# Side-chain changes in a minibinder against HxsD

The target is the bacterial His-Xaa-Ser system protein HxsD.

Target sequence: MKEIIKKIEENKLLLTVPNSIYEKEAILNASYKYTDKCYINIEPIETITEIYFQKKNESINLESIALDFGNELIDQQIRLTTGREYKVIREELVKKAFSSISK

Starting minibinder: SGELEEIFERFYDRLREVFGVPEEDIEILKKFLKNNFTEEELKEIAKGMLKILKESKSEREFLEGFIELMKSLIAISEEKESQ

Predicted structure:
Amino acid sequence: MKEIIKKIEENKLLLTVPNSIYEKEAILNASYKYTDKCYINIEPIETITEIYFQKKNESINLESIALDFGNELIDQQIRLTTGREYKVIREELVKKAFSSISK
Amino acid sequence: SGELEEIFERFYDRLREVFGVPEEDIEILKKFLKNNFTEEELKEIAKGMLKILKESKSEREFLEGFIELMKSLIAISEEKESQ
């Protein structure tokens, strides 16, 4: 996974991720887990998505959150891919489960 | 046998835990197995299921094993139909 982390201000950090790897849904799902600690703004721009993190209070370590978010994002993207494989398999199982041998 | 059905039920329980699969999907899987495989083949499938249960060390490893097993069984069932 490639990520670019850039500190913008004391309380604000930018994480840039490639759209070729991470889908919007994975980014949203990962972001949801950190909305209790950060204000999060997500801006997709052609081939990349910029994700801005602004801490809600001074005790929050933005760099640690950005690193944990990177790991969570990998997990969420893999869940999407696996879920699609499951859906395809489920549809094939339905076809085979209800096919009649006598037909 | 009771041991064979116990293996299947353990596998279904793991699917419910890891994937959050609805009971409808478990019934689809049961029907797929019942309608496409003999009892002798179901014994071999149960061995594969047990191997996945014992060797997977994480939810992700279990899901990967499940997907690969299902792909294999679907392929076998398709070969039977084409003959």

All structures and binding outcomes here are computational predictions, and none has been measured.

## Helix 4 and the end of helix 2

Round 1 makes E61D, M70A and E81K in the binder's helix 4. E61 has no stable target contact, M70 rests against the target's I89 and L93, and E81 forms a salt bridge with its K96. The variant comes out behind in the prediction and is dropped. No reliable complex emerges, perhaps because alanine leaves a hydrophobic gap and the new lysine repels K96.

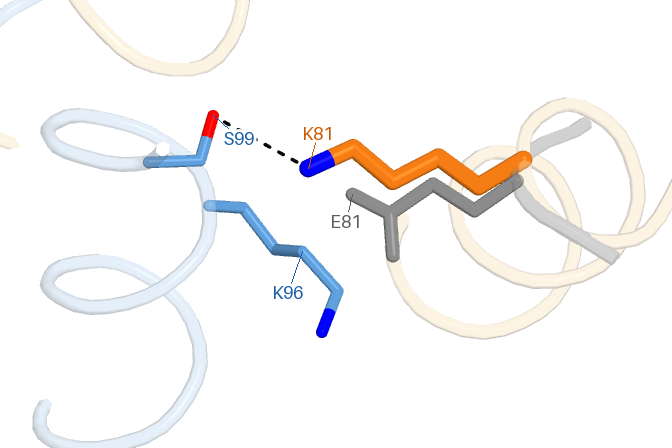
E81K beside target K96 and S99, with the old side chain gray, the new one orange and target residues blue. Each close-up shows one of several predicted models, with close polar atoms joined by dashes; the discussion ignores those that don't recur across predictions.

Round 2 tries K71A and E78Q. Binder K71 pairs with target E85, while E78 touches target K96 and lies near the similarly charged E92. The pair is predicted to be harmful and is discarded. The binding position becomes uncertain; losing the salt bridge may outweigh any relief from repulsion.

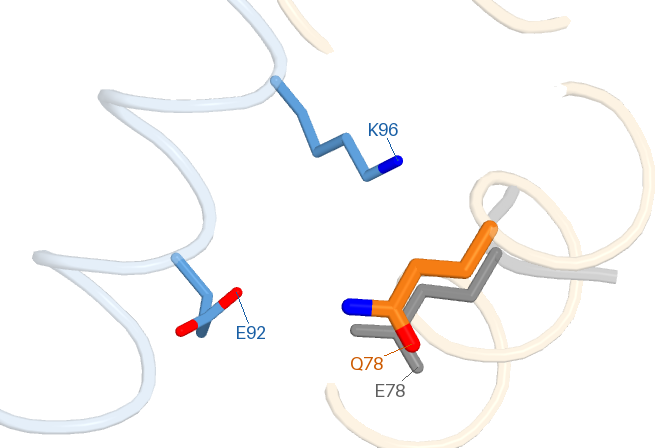
E78Q with target E92 and K96.

In round 3, K31R replaces a helix 2 lysine that leans on target F98. The edit is predicted to be harmless but no real gain, so the parent, meaning the best design so far, stays. Arginine also reaches target A97, apparently to little effect.

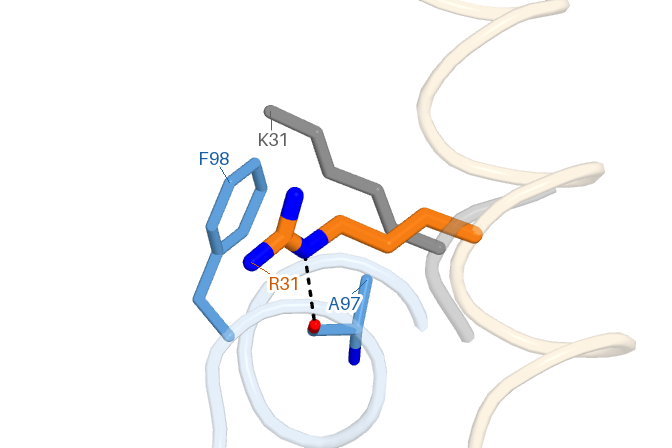
K31R with target A97 and F98.

Round 4 combines E24D, M70A and S77Y. Binder E24 forms a salt bridge with target R90, M70 covers I89 and L93, and S77 only grazes K96. This variant falls far behind in the prediction and is rejected. It has no dependable pose, and a shortened acid, lost hydrophobic packing or a crowding tyrosine could each contribute.

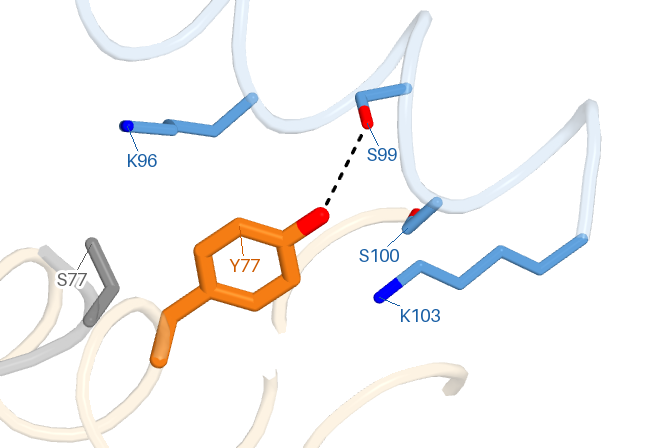
S77Y with target K96, S99, S100 and K103.

Round 5 pairs K31R with I74L. Binder K31 touches target F98, and I74 lies against E92 and L93. The combination comes out ahead in the prediction and becomes the parent. R31 adds packing and a backbone hydrogen bond at target A97, while L74 keeps the same partners. Elsewhere, binder E59 gains a salt bridge to target R79, and binder E78 no longer crowds target E92. Since K31R alone changed little, leucine probably matters, alone or with the arginine, perhaps through its shape and greater preference for helices.

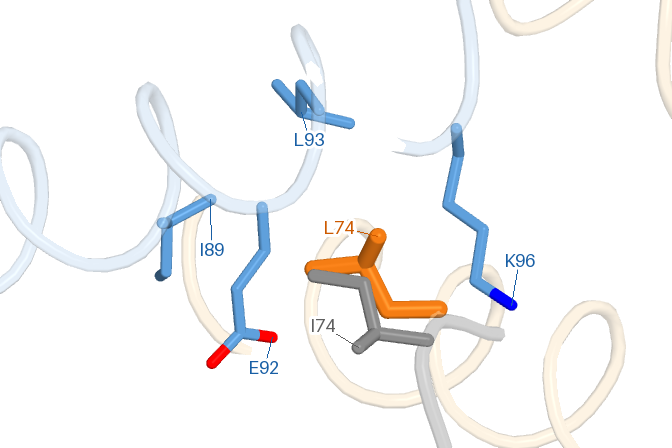
I74L with target I89, E92, L93 and K96.

## The surface around target R90 and L93

Round 6 introduces E24Q, D25E and N36I in helix 2. Binder E24 and D25 both pair with target R90, D25 also hydrogen-bonds to Y86, and N36 bonds to the backbone of K96. The set is predicted to be very harmful and is not kept. The model cannot place the binder reliably, plausibly because these polar contacts depend on charge, reach and a hydrogen-bonding side chain.

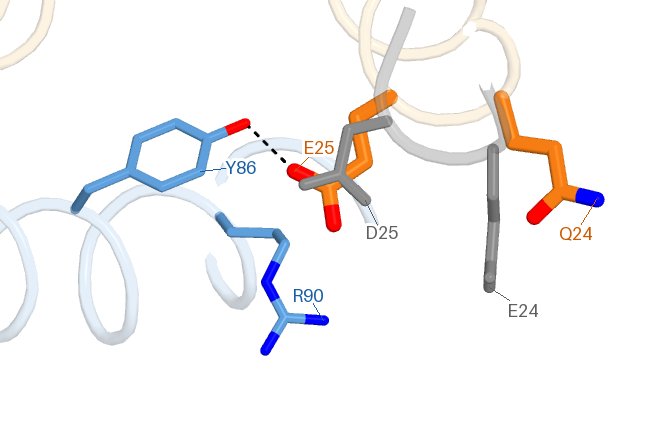
D25E and E24Q with target Y86 and R90.

Round 7 makes E24K and F32I, changing an acidic partner of target R90 and a ring that covers target L93, K96 and A97. The parent stays, as the variant comes out behind in the prediction. K24 finds no lasting contact, I32 sits against L93 and V94, and binder D25 loses its hydrogen bond to target Y86. Charge reversal beside R90 is a likely cost, though the smaller I32 may share the blame.

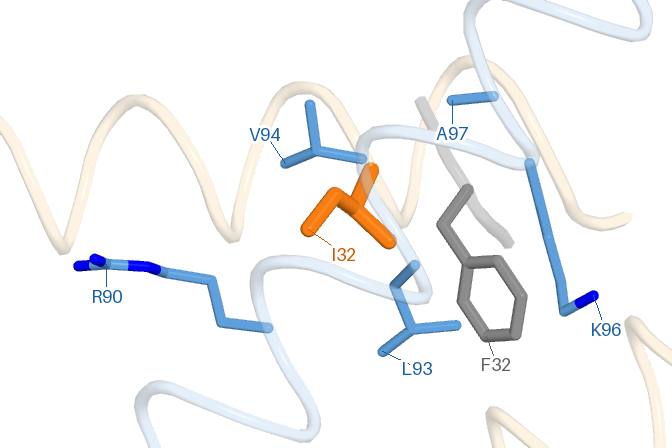
F32I with target R90, L93, V94, K96 and A97.

In round 8, F32N and L74F alter residues that both touch target L93, with F32 also covering K96 and A97, and L74 meeting E92. The prediction puts the variant far behind, and it is dropped. No convincing complex forms. Asparagine may be too polar for this patch, and phenylalanine too bulky at 74.

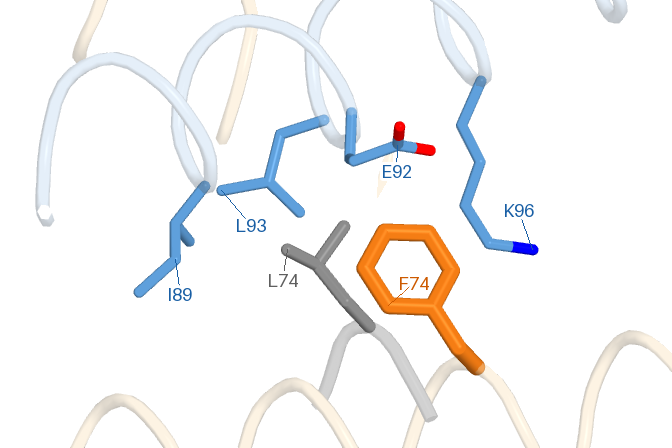
L74F with target I89, E92, L93 and K96.

Round 9 changes only the leucine against target E92 and L93, with L74M. The edit is predicted to be very harmful, so leucine stays. With no trustworthy pose, contacts cannot explain the size of the loss, but the site seems to need a particular shape as well as hydrophobicity.

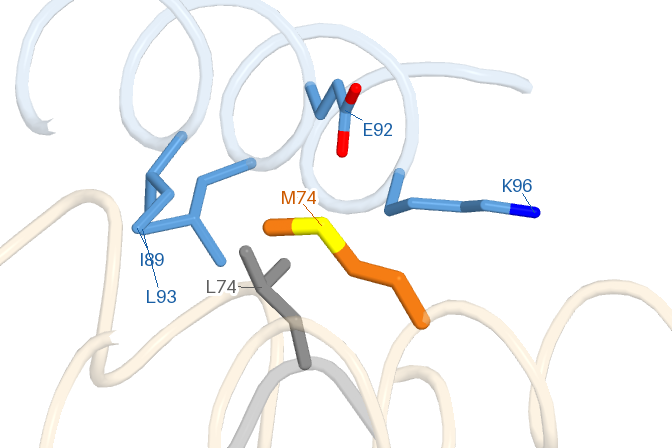
L74M with target I89, E92, L93 and K96.

## Target D75 to I89, and the patch at A97

Round 10 makes R60N in helix 4, where the arginine lies against target I78. It is predicted to be helpful and is carried forward. N60 keeps that contact and hydrogen-bonds to target R79 and the backbone of D75, while binder L63 now reaches R79. A short, neutral amide probably suits this spot because it both donates and accepts hydrogen bonds without bringing positive charge near R79.

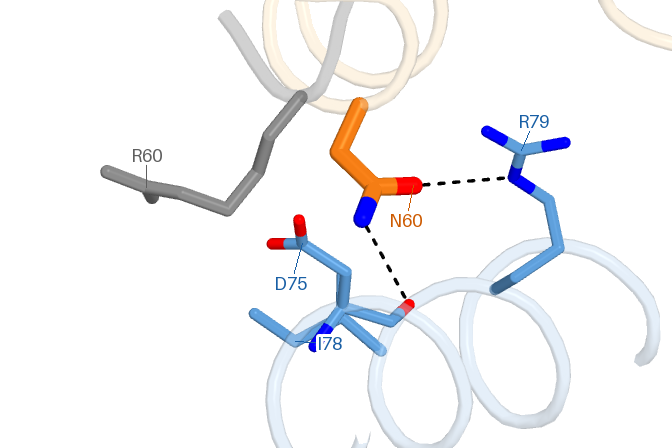
R60N with target D75, I78 and R79.

Round 11 tests F32M at the ring covering target L93, K96 and A97. The variant comes out level in the prediction, and the parent retains F32. Methionine covers the same residues, and binder S77 gains a hydrogen bond to K96. Nonpolar coverage seems to matter more here than aromaticity.

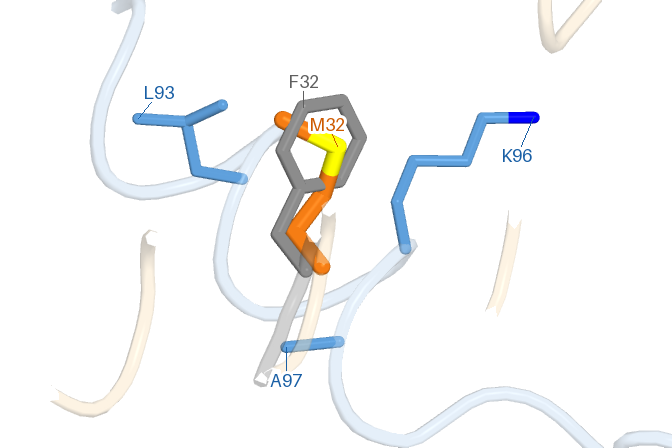
F32M with target L93, K96 and A97.

Round 12 brings together F19P, L63M and I67N. The binder's loop residue F19 touches target R79, T82, G83 and Y86; L63 meets R79 and T82; and I67 lies against E85, Y86 and I89. The trio comes out ahead in the prediction and forms the new parent. P19 has no persistent contact, M63 shifts onto Y86, and N67 keeps its neighbors while hydrogen-bonding to E85 and the backbone of T82. Binder N60 trades its hydrogen bond to R79 for one to the D75 side chain, and R31 loses its bond to A97. The new polar contacts may compensate for the missing ring, but no edit can be credited alone.

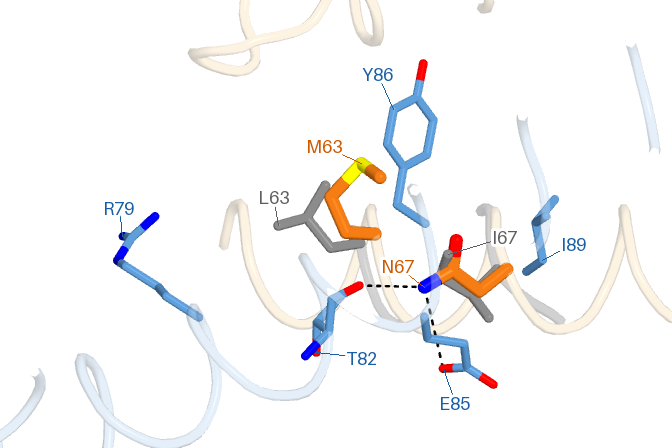
I67N and L63M with target R79, T82, E85, Y86 and I89.

## The two ends of the interface and its middle

Round 13 applies R31S and N60M. Binder R31 touches target A97 and F98, while N60 bonds to D75 and lies against I78 and R79. These edits are predicted to be harmful and are set aside. S31 touches only F98, and M60 rests on R79 and T82. Losing the D75 hydrogen bonds, the A97 contact or both probably explains the decline.

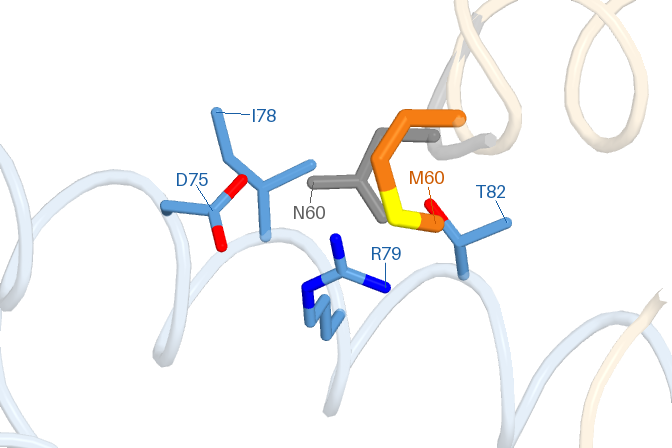
N60M with target D75, I78, R79 and T82.

Round 14 makes E24K, E59L and N67D. Binder E24 and E59 pair with target R90 and R79 respectively, and N67 hydrogen-bonds to T82 and E85. The variant lands far behind in the prediction and is discarded. Its placement is unresolved, but the edits remove acidic partners of the target's arginines and would put a negative charge beside E85.

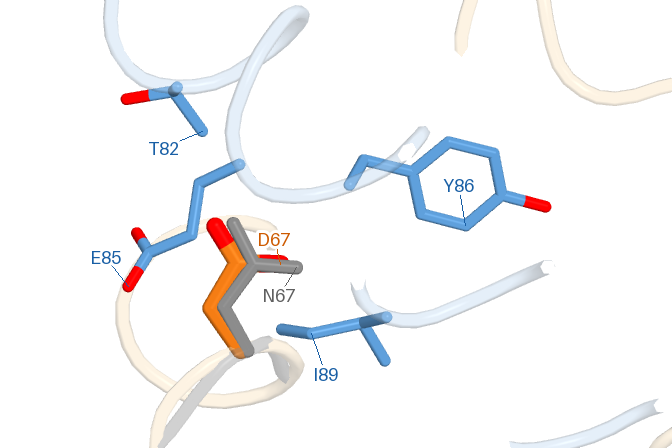
N67D with target T82, E85, Y86 and I89, the variant laid onto the parent's pose.

In round 15, R31K and N60S revisit the arginine on target A97 and F98 and the asparagine bonded to target D75. Together they are predicted to be harmful, leaving the parent unchanged. K31 touches only F98. S60 still bonds to the D75 side chain and touches I78, but loses the backbone bond and R79. Given the near equivalence of lysine and arginine in round 3, serine's shorter reach is the likelier cause.

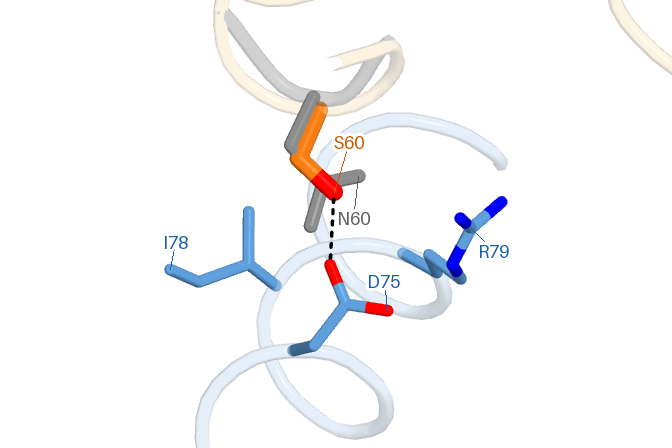
N60S with target D75, I78 and R79.

Round 16 puts D25Q, I28Q and N35F into helix 2. Binder D25 engages target Y86 and R90, I28 covers L93 and V94, and N35 bonds to the backbone of A97. The set is predicted to be very harmful and is rejected. No well-defined complex results, possibly because it removes a charge, makes a hydrophobic contact polar and forfeits a hydrogen bond all at once.

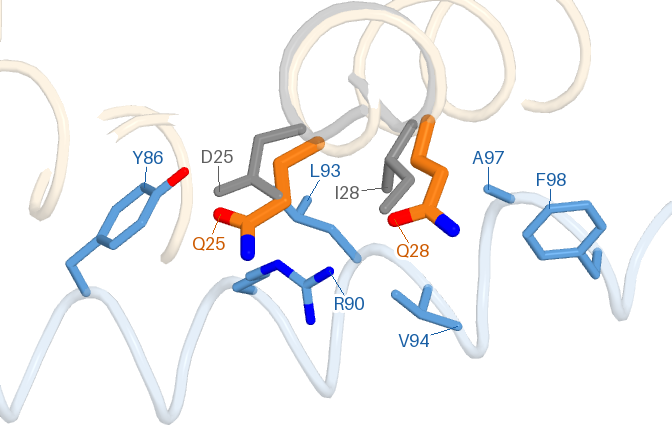
D25Q and I28Q with target Y86, R90, L93, V94, A97 and F98, the variant laid onto the parent's pose.

Round 17 combines R31W, M63F and N67L. Binder R31 touches target A97 and F98, M63 rests on Y86, and N67 bonds to T82 and E85. The variant comes out behind in the prediction and is not adopted. W31 contacts only F98, F63 meets T82 and Y86, and L67 touches T82, E85, Y86 and I89 without hydrogen bonds. Added hydrophobic bulk apparently does not make up for what is lost.

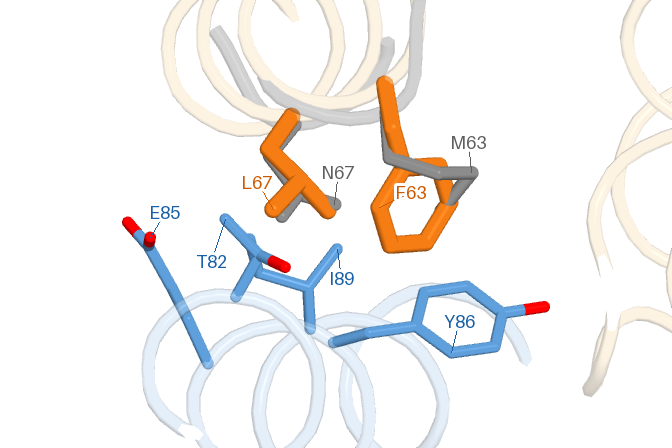
N67L and M63F with target T82, E85, Y86 and I89.

## The interface as a whole

The best design is the parent from round 12, carrying F19P, K31R, R60N, L63M, I67N and I74L. It comes out far ahead of the starting design in the prediction, with a confidently modelled interface.

Final sequence: SGELEEIFERFYDRLREVPGVPEEDIEILKRFLKNNFTEEELKEIAKGMLKILKESKSENEFMEGFNELMKSLLAISEEKESQ

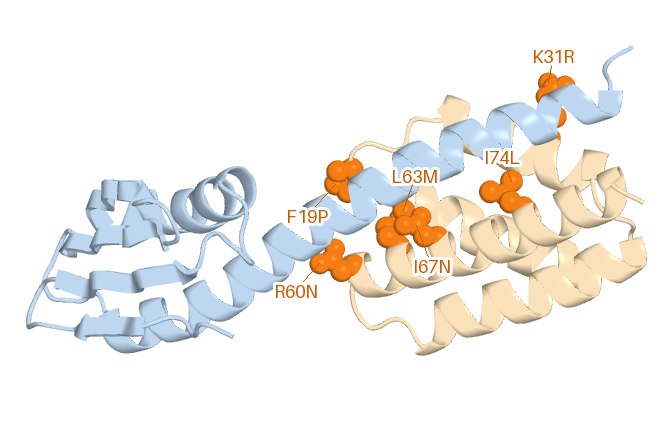
The final complex, with the target pale blue, the binder pale orange and side chains that differ from the start as orange spheres.

The predictions favor a hydrophobic center over target Y86, I89, L93 and V94, supplied by binder V21, I28, F32, M63, F66, M70 and L74. Position 74 does best with leucine, whereas 32 accepts phenylalanine or methionine. Around this center they favor complementary charges: binder E24 and D25 for target R90, E59 for R79, K71 for E85, and E78 and E81 for K96. Asparagines supply hydrogen bonds, from binder 60 to target D75, from 67 to T82 and E85, and from 35 and 36 to the backbone of A97 and K96. Arginine at 31 adds contact with A97, though lysine did about as well when compared directly.

The clearest single change to avoid is methionine at 74. On the less direct evidence of combined edits, the predictions also disfavor alanine at 70, polar residues at 28 or 32, removal or reversal of the paired charges, and nonpolar replacements for the hydrogen-bonding asparagines.